The surface covered by this binder was the face of a β-sheet, with its neighboring loops and a helix, on small ribosomal subunit protein bS6 from Chloroflexota. Hydrophobic and aromatic side chains lay there among charged ones.

The target sequence was: MFFSRRILVTELTNDYELVAIYSPEASQVETDESIKVINDFVSNNNGVVSEHDEWGMKRLAYPIKKFTEGNYSLIKFSILNDKINELNGMLQMNESILRHLITKV

The 91-residue minibinder started as: DNNNSLDPGEALAFLNVVDGGKVTRYLVDARKEKDGTYLVSVVDLKTRENLDRVVRKKKSRKLMAKLVKEARSQPYPTITITLDQFKQMLQ

This is the structural model for those sequences.
Amino acid sequence: MFFSRRILVTELTNDYELVAIYSPEASQVETDESIKVINDFVSNNNGVVSEHDEWGMKRLAYPIKKFTEGNYSLIKFSILNDKINELNGMLQMNESILRHLITKV
Amino acid sequence: DNNNSLDPGEALAFLNVVDGGKVTRYLVDARKEKDGTYLVSVVDLKTRENLDRVVRKKKSRKLMAKLVKEARSQPYPTITITLDQFKQMLQ
């Protein structure tokens, strides 16, 4: 008896890019924990993180929540099509993140 | 929506700038000021170099306003413009 796993046709992944701008008041531990949560969510949802690029502290063009700088990171990843909105919501609730942007590639 | 939590007149967007067959990608972060100017950060996604601009010229502000409107109108937007439009927008 042979059954194909029904995993490929309607639950395809898409490629995304995420920029996260972390508060300068977030500790490295808090930042690392946020990154781990993102990575785990991606891997738990049939995704792969293909690139994680930490840009470091950069000046902001205007103050955000009184901060004049933020710690930038870029993550390139794939994830199940129907999970990106949940990821977006998780990021909106993260107190360590001043701004984030997801785009579909 | 990525720009959903931003104040009115603010936008964060990925930008594809096309010049012939070449595409250069930027992260653009912009805020409209009370006097109608824009404070703008542009970061080259490959080199990580950034520059700040104050966008004052009327035509440049109109292009920036169009970019902000487009960025705020779509979930997960990618915005594409020509190199000439990009240069004009940042004057």

Every structure and every effect on binding described here was computed, not measured. Each mutant was made from the parent, the best binder up to that point.

We begin with L12S. In the binder's first strand, L12 rested on target R99 and L101. The calculation rated the mutant about equal to the parent, which stayed. Serine kept only the L101 contact, suggesting that the rest of leucine's packing was dispensable here.

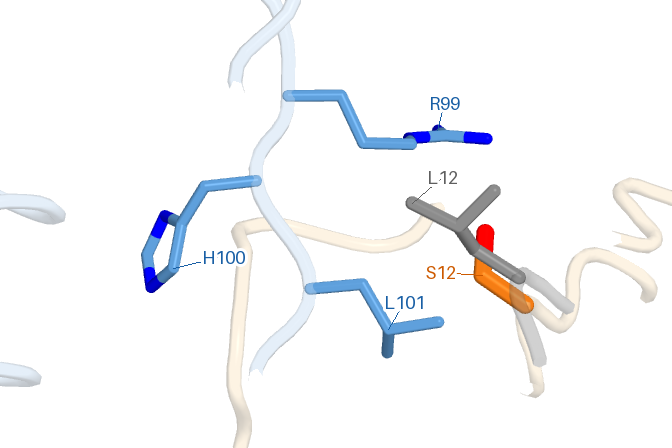
L12S is shown with the old side chain gray, the new one orange, and target R99, H100 and L101 blue. Here and below, any dashes link polar atoms that lie close in one sampled model; a bond that most other predictions lack is treated as absent in the text.

Next came R31H, L39R and R48Y. Binder R31 and L39 lay against target Y62, while R48 formed a salt bridge with target D53 and also contacted E54, W55 and K58. This mutant was far inferior by the score. Y48 traded the salt bridge for a hydrogen bond, and R39 left Y62. Either loss could have contributed.

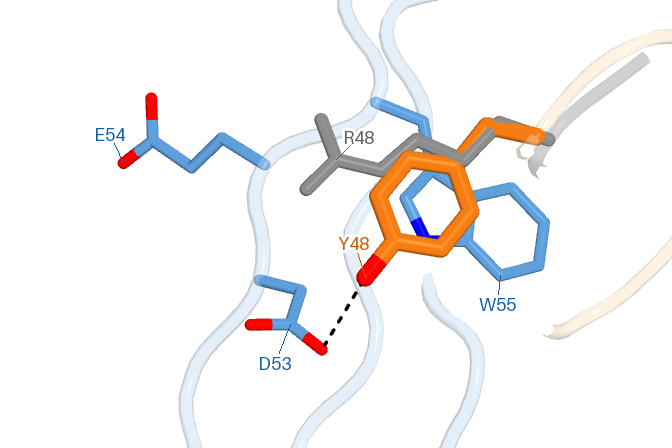
R48Y is shown with target D53, E54 and W55.

F14M replaced a first-strand ring that sat on target V19, L101 and T103. The calculation favored it, and it became the parent. Methionine kept L101 and T103, and binder Y76 gained a backbone hydrogen bond to target K104. A slimmer, flexible side chain may have let the two surfaces settle together.

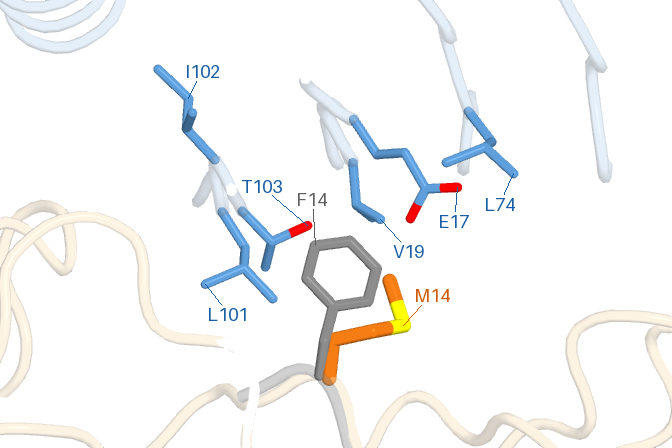
F14M appears among target V19, L101 and T103.

R25E and R48M changed two binder arginines, paired respectively with target E17 and D53. Together they were expected to hurt badly. M48 still lay on target W55, but both salt bridges were gone, and E25 placed a negative charge beside E17, probably adding repulsion.

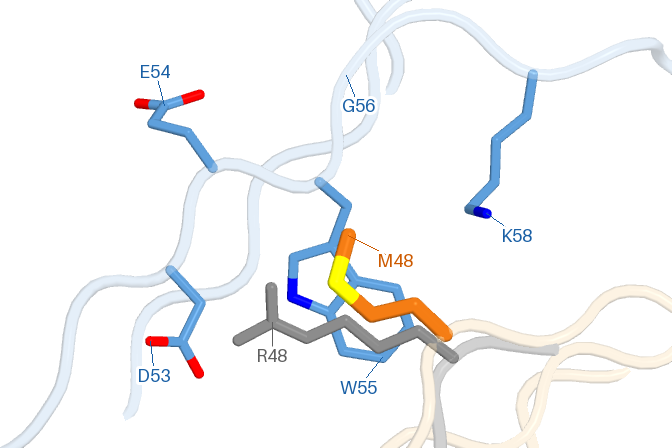
R48M is drawn with target D53, W55 and K58.

R25L changed only the second-strand partner of target E17. It was strongly disfavored, and the complex could not be modelled with confidence. Leucine cannot pair with a carboxylate, so the missing salt bridge was the likely cause.

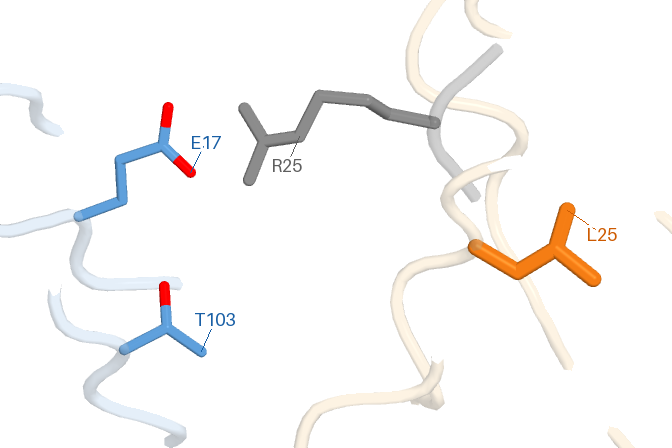
R25L, overlaid on the parent's pose, is shown near target E17 and T103.

M14W exchanged the methionine lying on target L101 and T103. By the score, the mutant was far inferior. Tryptophan also reached target E17, V19 and L74, but binder Y76 and T78 lost their hydrogen bonds to target K104. The bulky ring may have gained its contacts at that loop's expense.

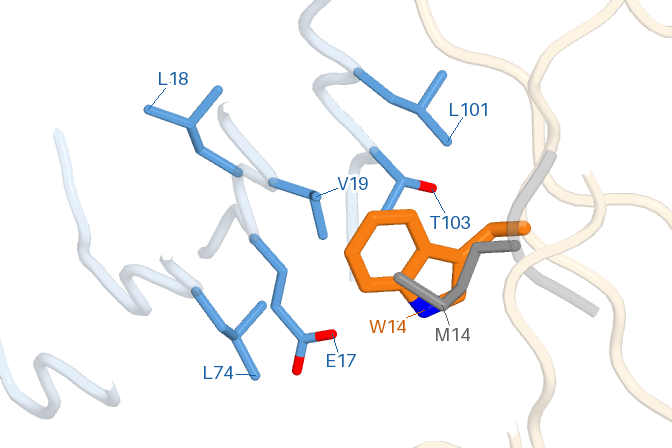
M14W sits among target E17, V19, L74, L101 and T103.

R31Y, V43W and D52L came together. Binder R31 had touched target Y62, V43 had touched W55, and D52 had grazed A61. The calculation disfavored the set. W43 added contacts with target K58 and Y72, and L52 settled on A61, but binder R48 and Y76 each lost a backbone hydrogen bond. Added bulk perhaps disturbed the fit.

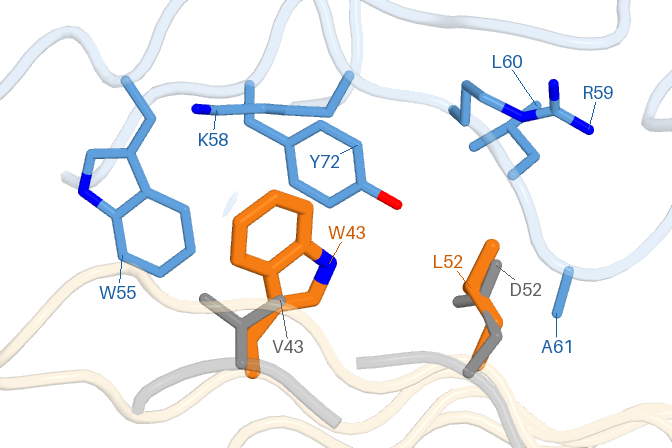
V43W and D52L are shown with target W55, K58, A61 and Y72.

L12F and L27M altered two leucines, the first on target L101 and the second on V19, W55 and Y72. The pair was expected neither to help nor to hurt, and was not kept. F12 spread onto target I21, R99 and H100, while M27 lost W55, so gains and losses may have cancelled.

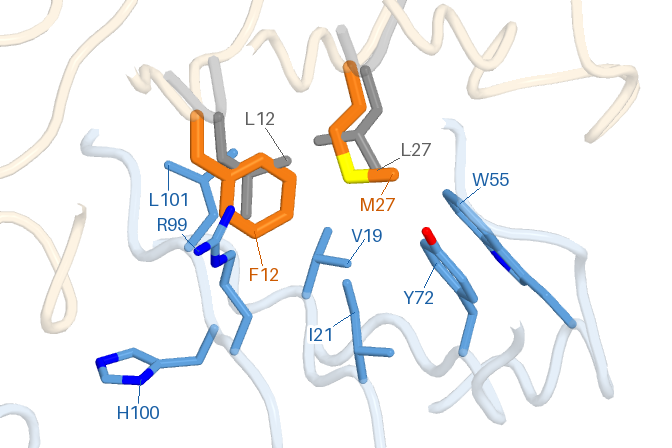
L12F and L27M appear with target V19, I21, W55, Y72, R99 and L101.

R25H and R31E replaced the arginines facing target E17 and Y62. This combination was heavily disfavored. E31 still lay against Y62, but H25 found no stable partner. As with R25L, the broken salt bridge seemed the likeliest explanation.

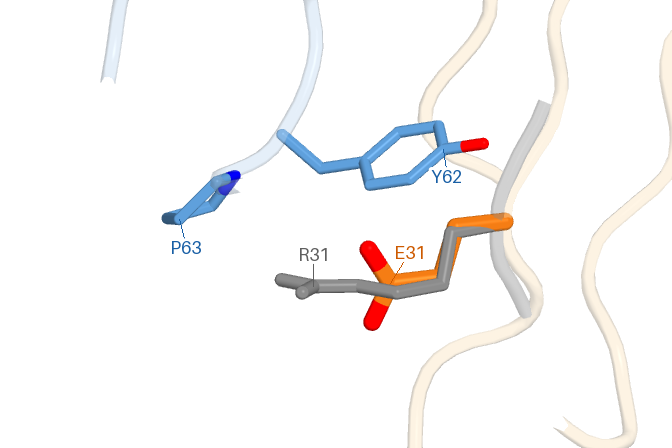
R31E is drawn beside target Y62 and P63.

Another mutant combined N2Y, R25Y and Y76T. Binder N2 had only brushed the target, R25 had paired with target E17, and Y76 had spanned the target's helix at I84, N85 and N88 and its strand from I102 to K104. The result was inferior by the score. Neither new tyrosine held a contact, and T76 kept only I102 and T103. Losing the salt bridge, the helix contacts or both could account for this.

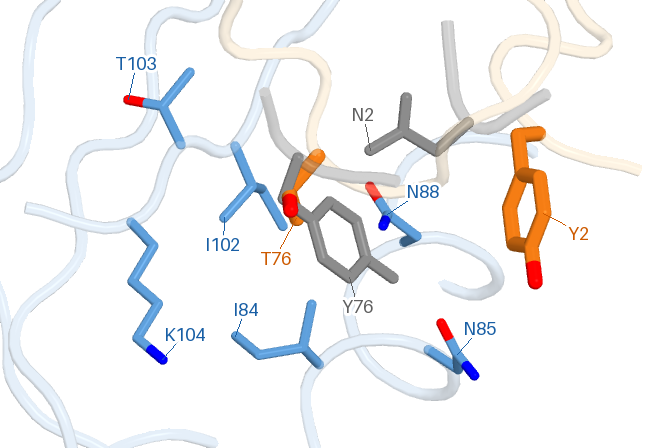
Y76T and N2Y are shown with target I84, N85, N88, I102 and T103.

S5D, R48K and K58P followed. Binder S5 had skimmed target R99, R48 had paired with target D53, and the binder's own K58, in a helix, had no lasting contact. The calculation showed no real preference, so the parent stayed. K48 preserved the salt bridge and the packing on target W55, suggesting that lysine could stand in for arginine.

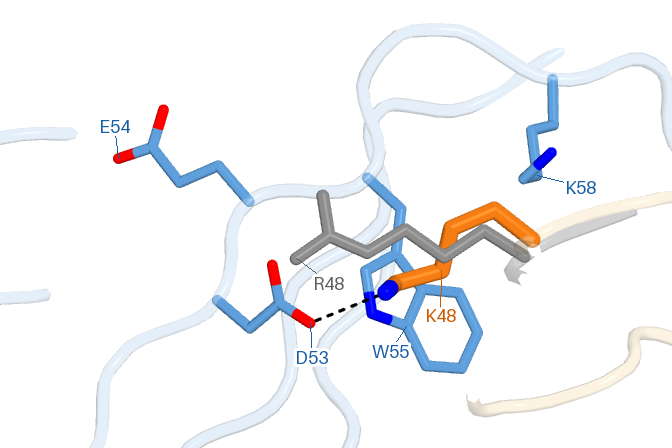
R48K appears with target D53, E54, W55 and K58.

N4E changed a loop residue that touched target Q92 and hydrogen-bonded to H100. It was about level by the score and was set aside. Glutamate bonded to Q92 instead, plausibly an even exchange.

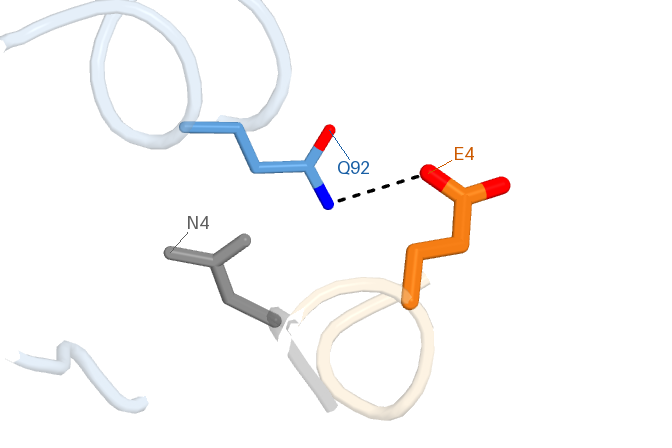
N4E is shown near target Q92, with the old binder overlaid on the new pose.

A13F was then paired with R48K. Binder A13 had grazed target L101, while R48 had contacted target D53, E54, W55 and K58. The pair was expected to help, and both mutations entered the parent. F13 still hardly reached L101, and K48 kept the salt bridge. Elsewhere, binder V43, L45 and Y76 gained contacts with target K58, L74 and Y16 respectively, though Y76 lost others. The contacts did not clearly explain the gain, and neither mutation was tested alone.

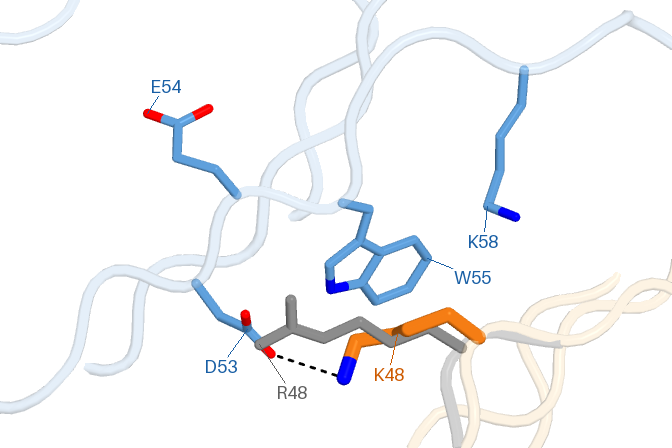
R48K is drawn against target D53, E54, W55 and K58.

F13L and D52Y changed residues in glancing contact with target L101 and R59. The score hardly moved, and the parent was retained. Y52 lay on target R59 and A61 and bonded to the R59 backbone, but these additions apparently counted for little, or were offset.

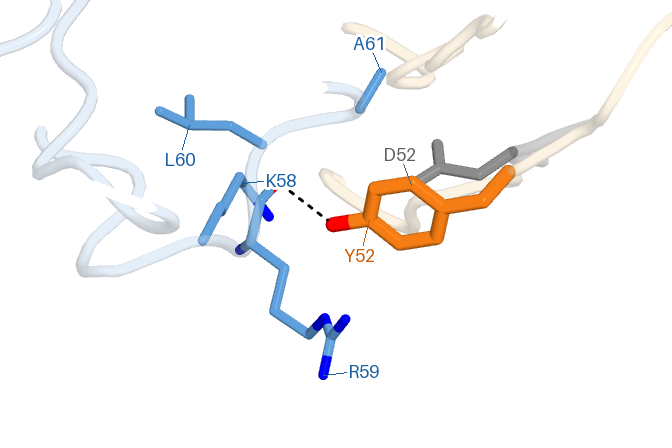
D52Y is shown along target K58, R59, L60 and A61.

E10R, L12R and A30I were made together. Binder E10 had formed a salt bridge with target R99, L12 had covered R99 through L101, and A30 had brushed Y62. The calculation strongly disfavored this mutant. Both new arginines sat close to R99, making charge repulsion the probable cause, and binder L27 lost contact with target W55 and Y72.

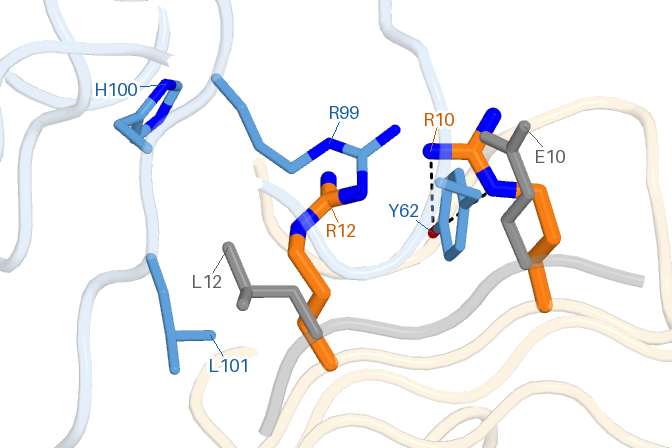
L12R and E10R appear with target Y62, R99, H100 and L101.

L27Y replaced the second-strand leucine on target V19, W55 and Y72. It was expected to make little difference and was not adopted. Tyrosine gave up W55 but reached target I21 and L101, so this hydrophobic patch seemed to accept more than one shape.

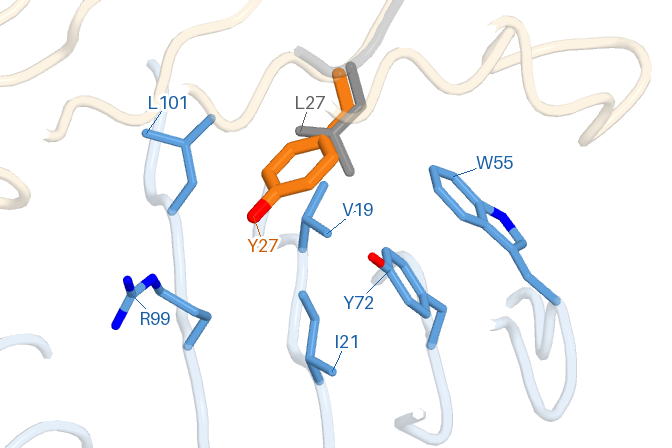
L27Y sits among target V19, I21, W55, Y72 and L101.

A30S altered a residue that only skimmed target Y62. The calculation was essentially indifferent, leaving the parent in place. Serine made the same marginal contact, which probably explained the lack of effect.

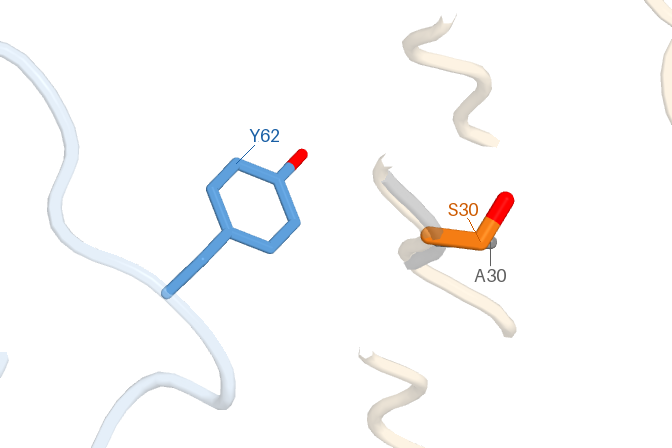
A30S is shown beside target Y62.

D29L, D52N and P77S came as a set. Binder D29 had hydrogen-bonded to target Y62, D52 had grazed R59, and P77 had rested on L101. This mutant was superior by the score and became the parent. L29 lay against Y62, N52 bonded to the R59 backbone and touched A61, and S77 just reached T103. Binder N3 and N4 also gained contacts. A nonpolar neighbor may have suited the Y62 ring, since burying an aspartate is costly, but no single mutation could be credited.

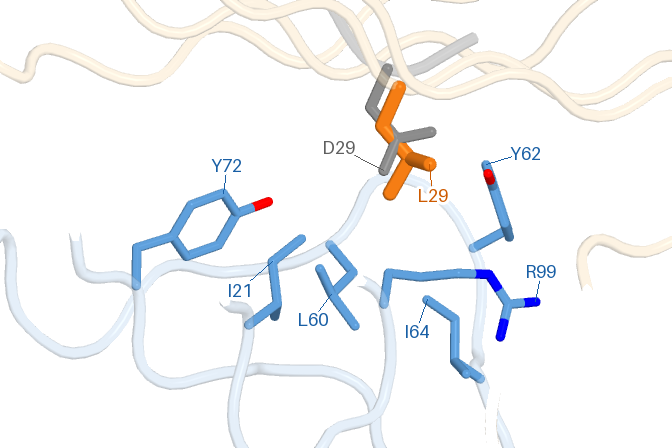
D29L is drawn with target I21, L60, Y62, I64, Y72 and R99.

That mutant was the best overall, far superior to the start by the score and with a confidently predicted interface. It carried A13F, F14M, D29L, R48K, D52N and P77S.

Its sequence was: DNNNSLDPGEALFMLNVVDGGKVTRYLVLARKEKDGTYLVSVVDLKTKENLNRVVRKKKSRKLMAKLVKEARSQPYSTITITLDQFKQMLQ

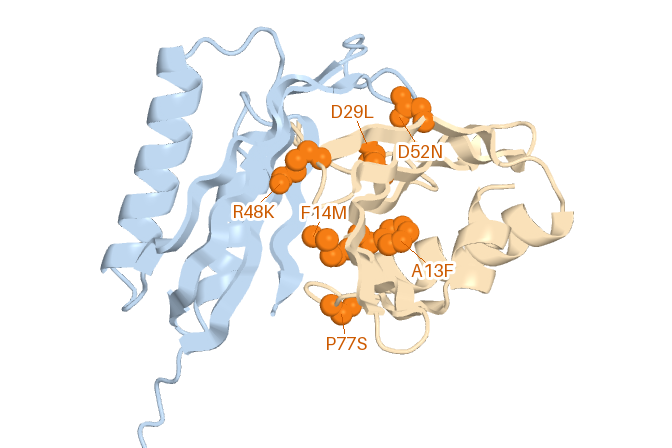
The whole complex shows the target in pale blue and the binder in pale orange, with side chains that differ from the start as orange spheres.

So what did this target want from a binder? The predictions favored a hydrophobic center of moderate bulk: methionine at binder position 14 over target L101, leucine or a comparable side chain at 27 over V19 and Y72, and V43 and L45 against target W55. Around target Y62, the best design placed leucines at 29 and 39. It also reached the target's backbone with N52 and its helix with Y76, although these four positions were only varied alongside others.

Around that center, the predictions favored complementary charges: most clearly arginine at binder position 25 for target E17, then lysine or arginine at 48 for D53, and an acidic residue at 10 for R99. They argued against removing those pairs, putting like charges beside target E17 or R99, and placing a side chain as large as tryptophan at binder position 14.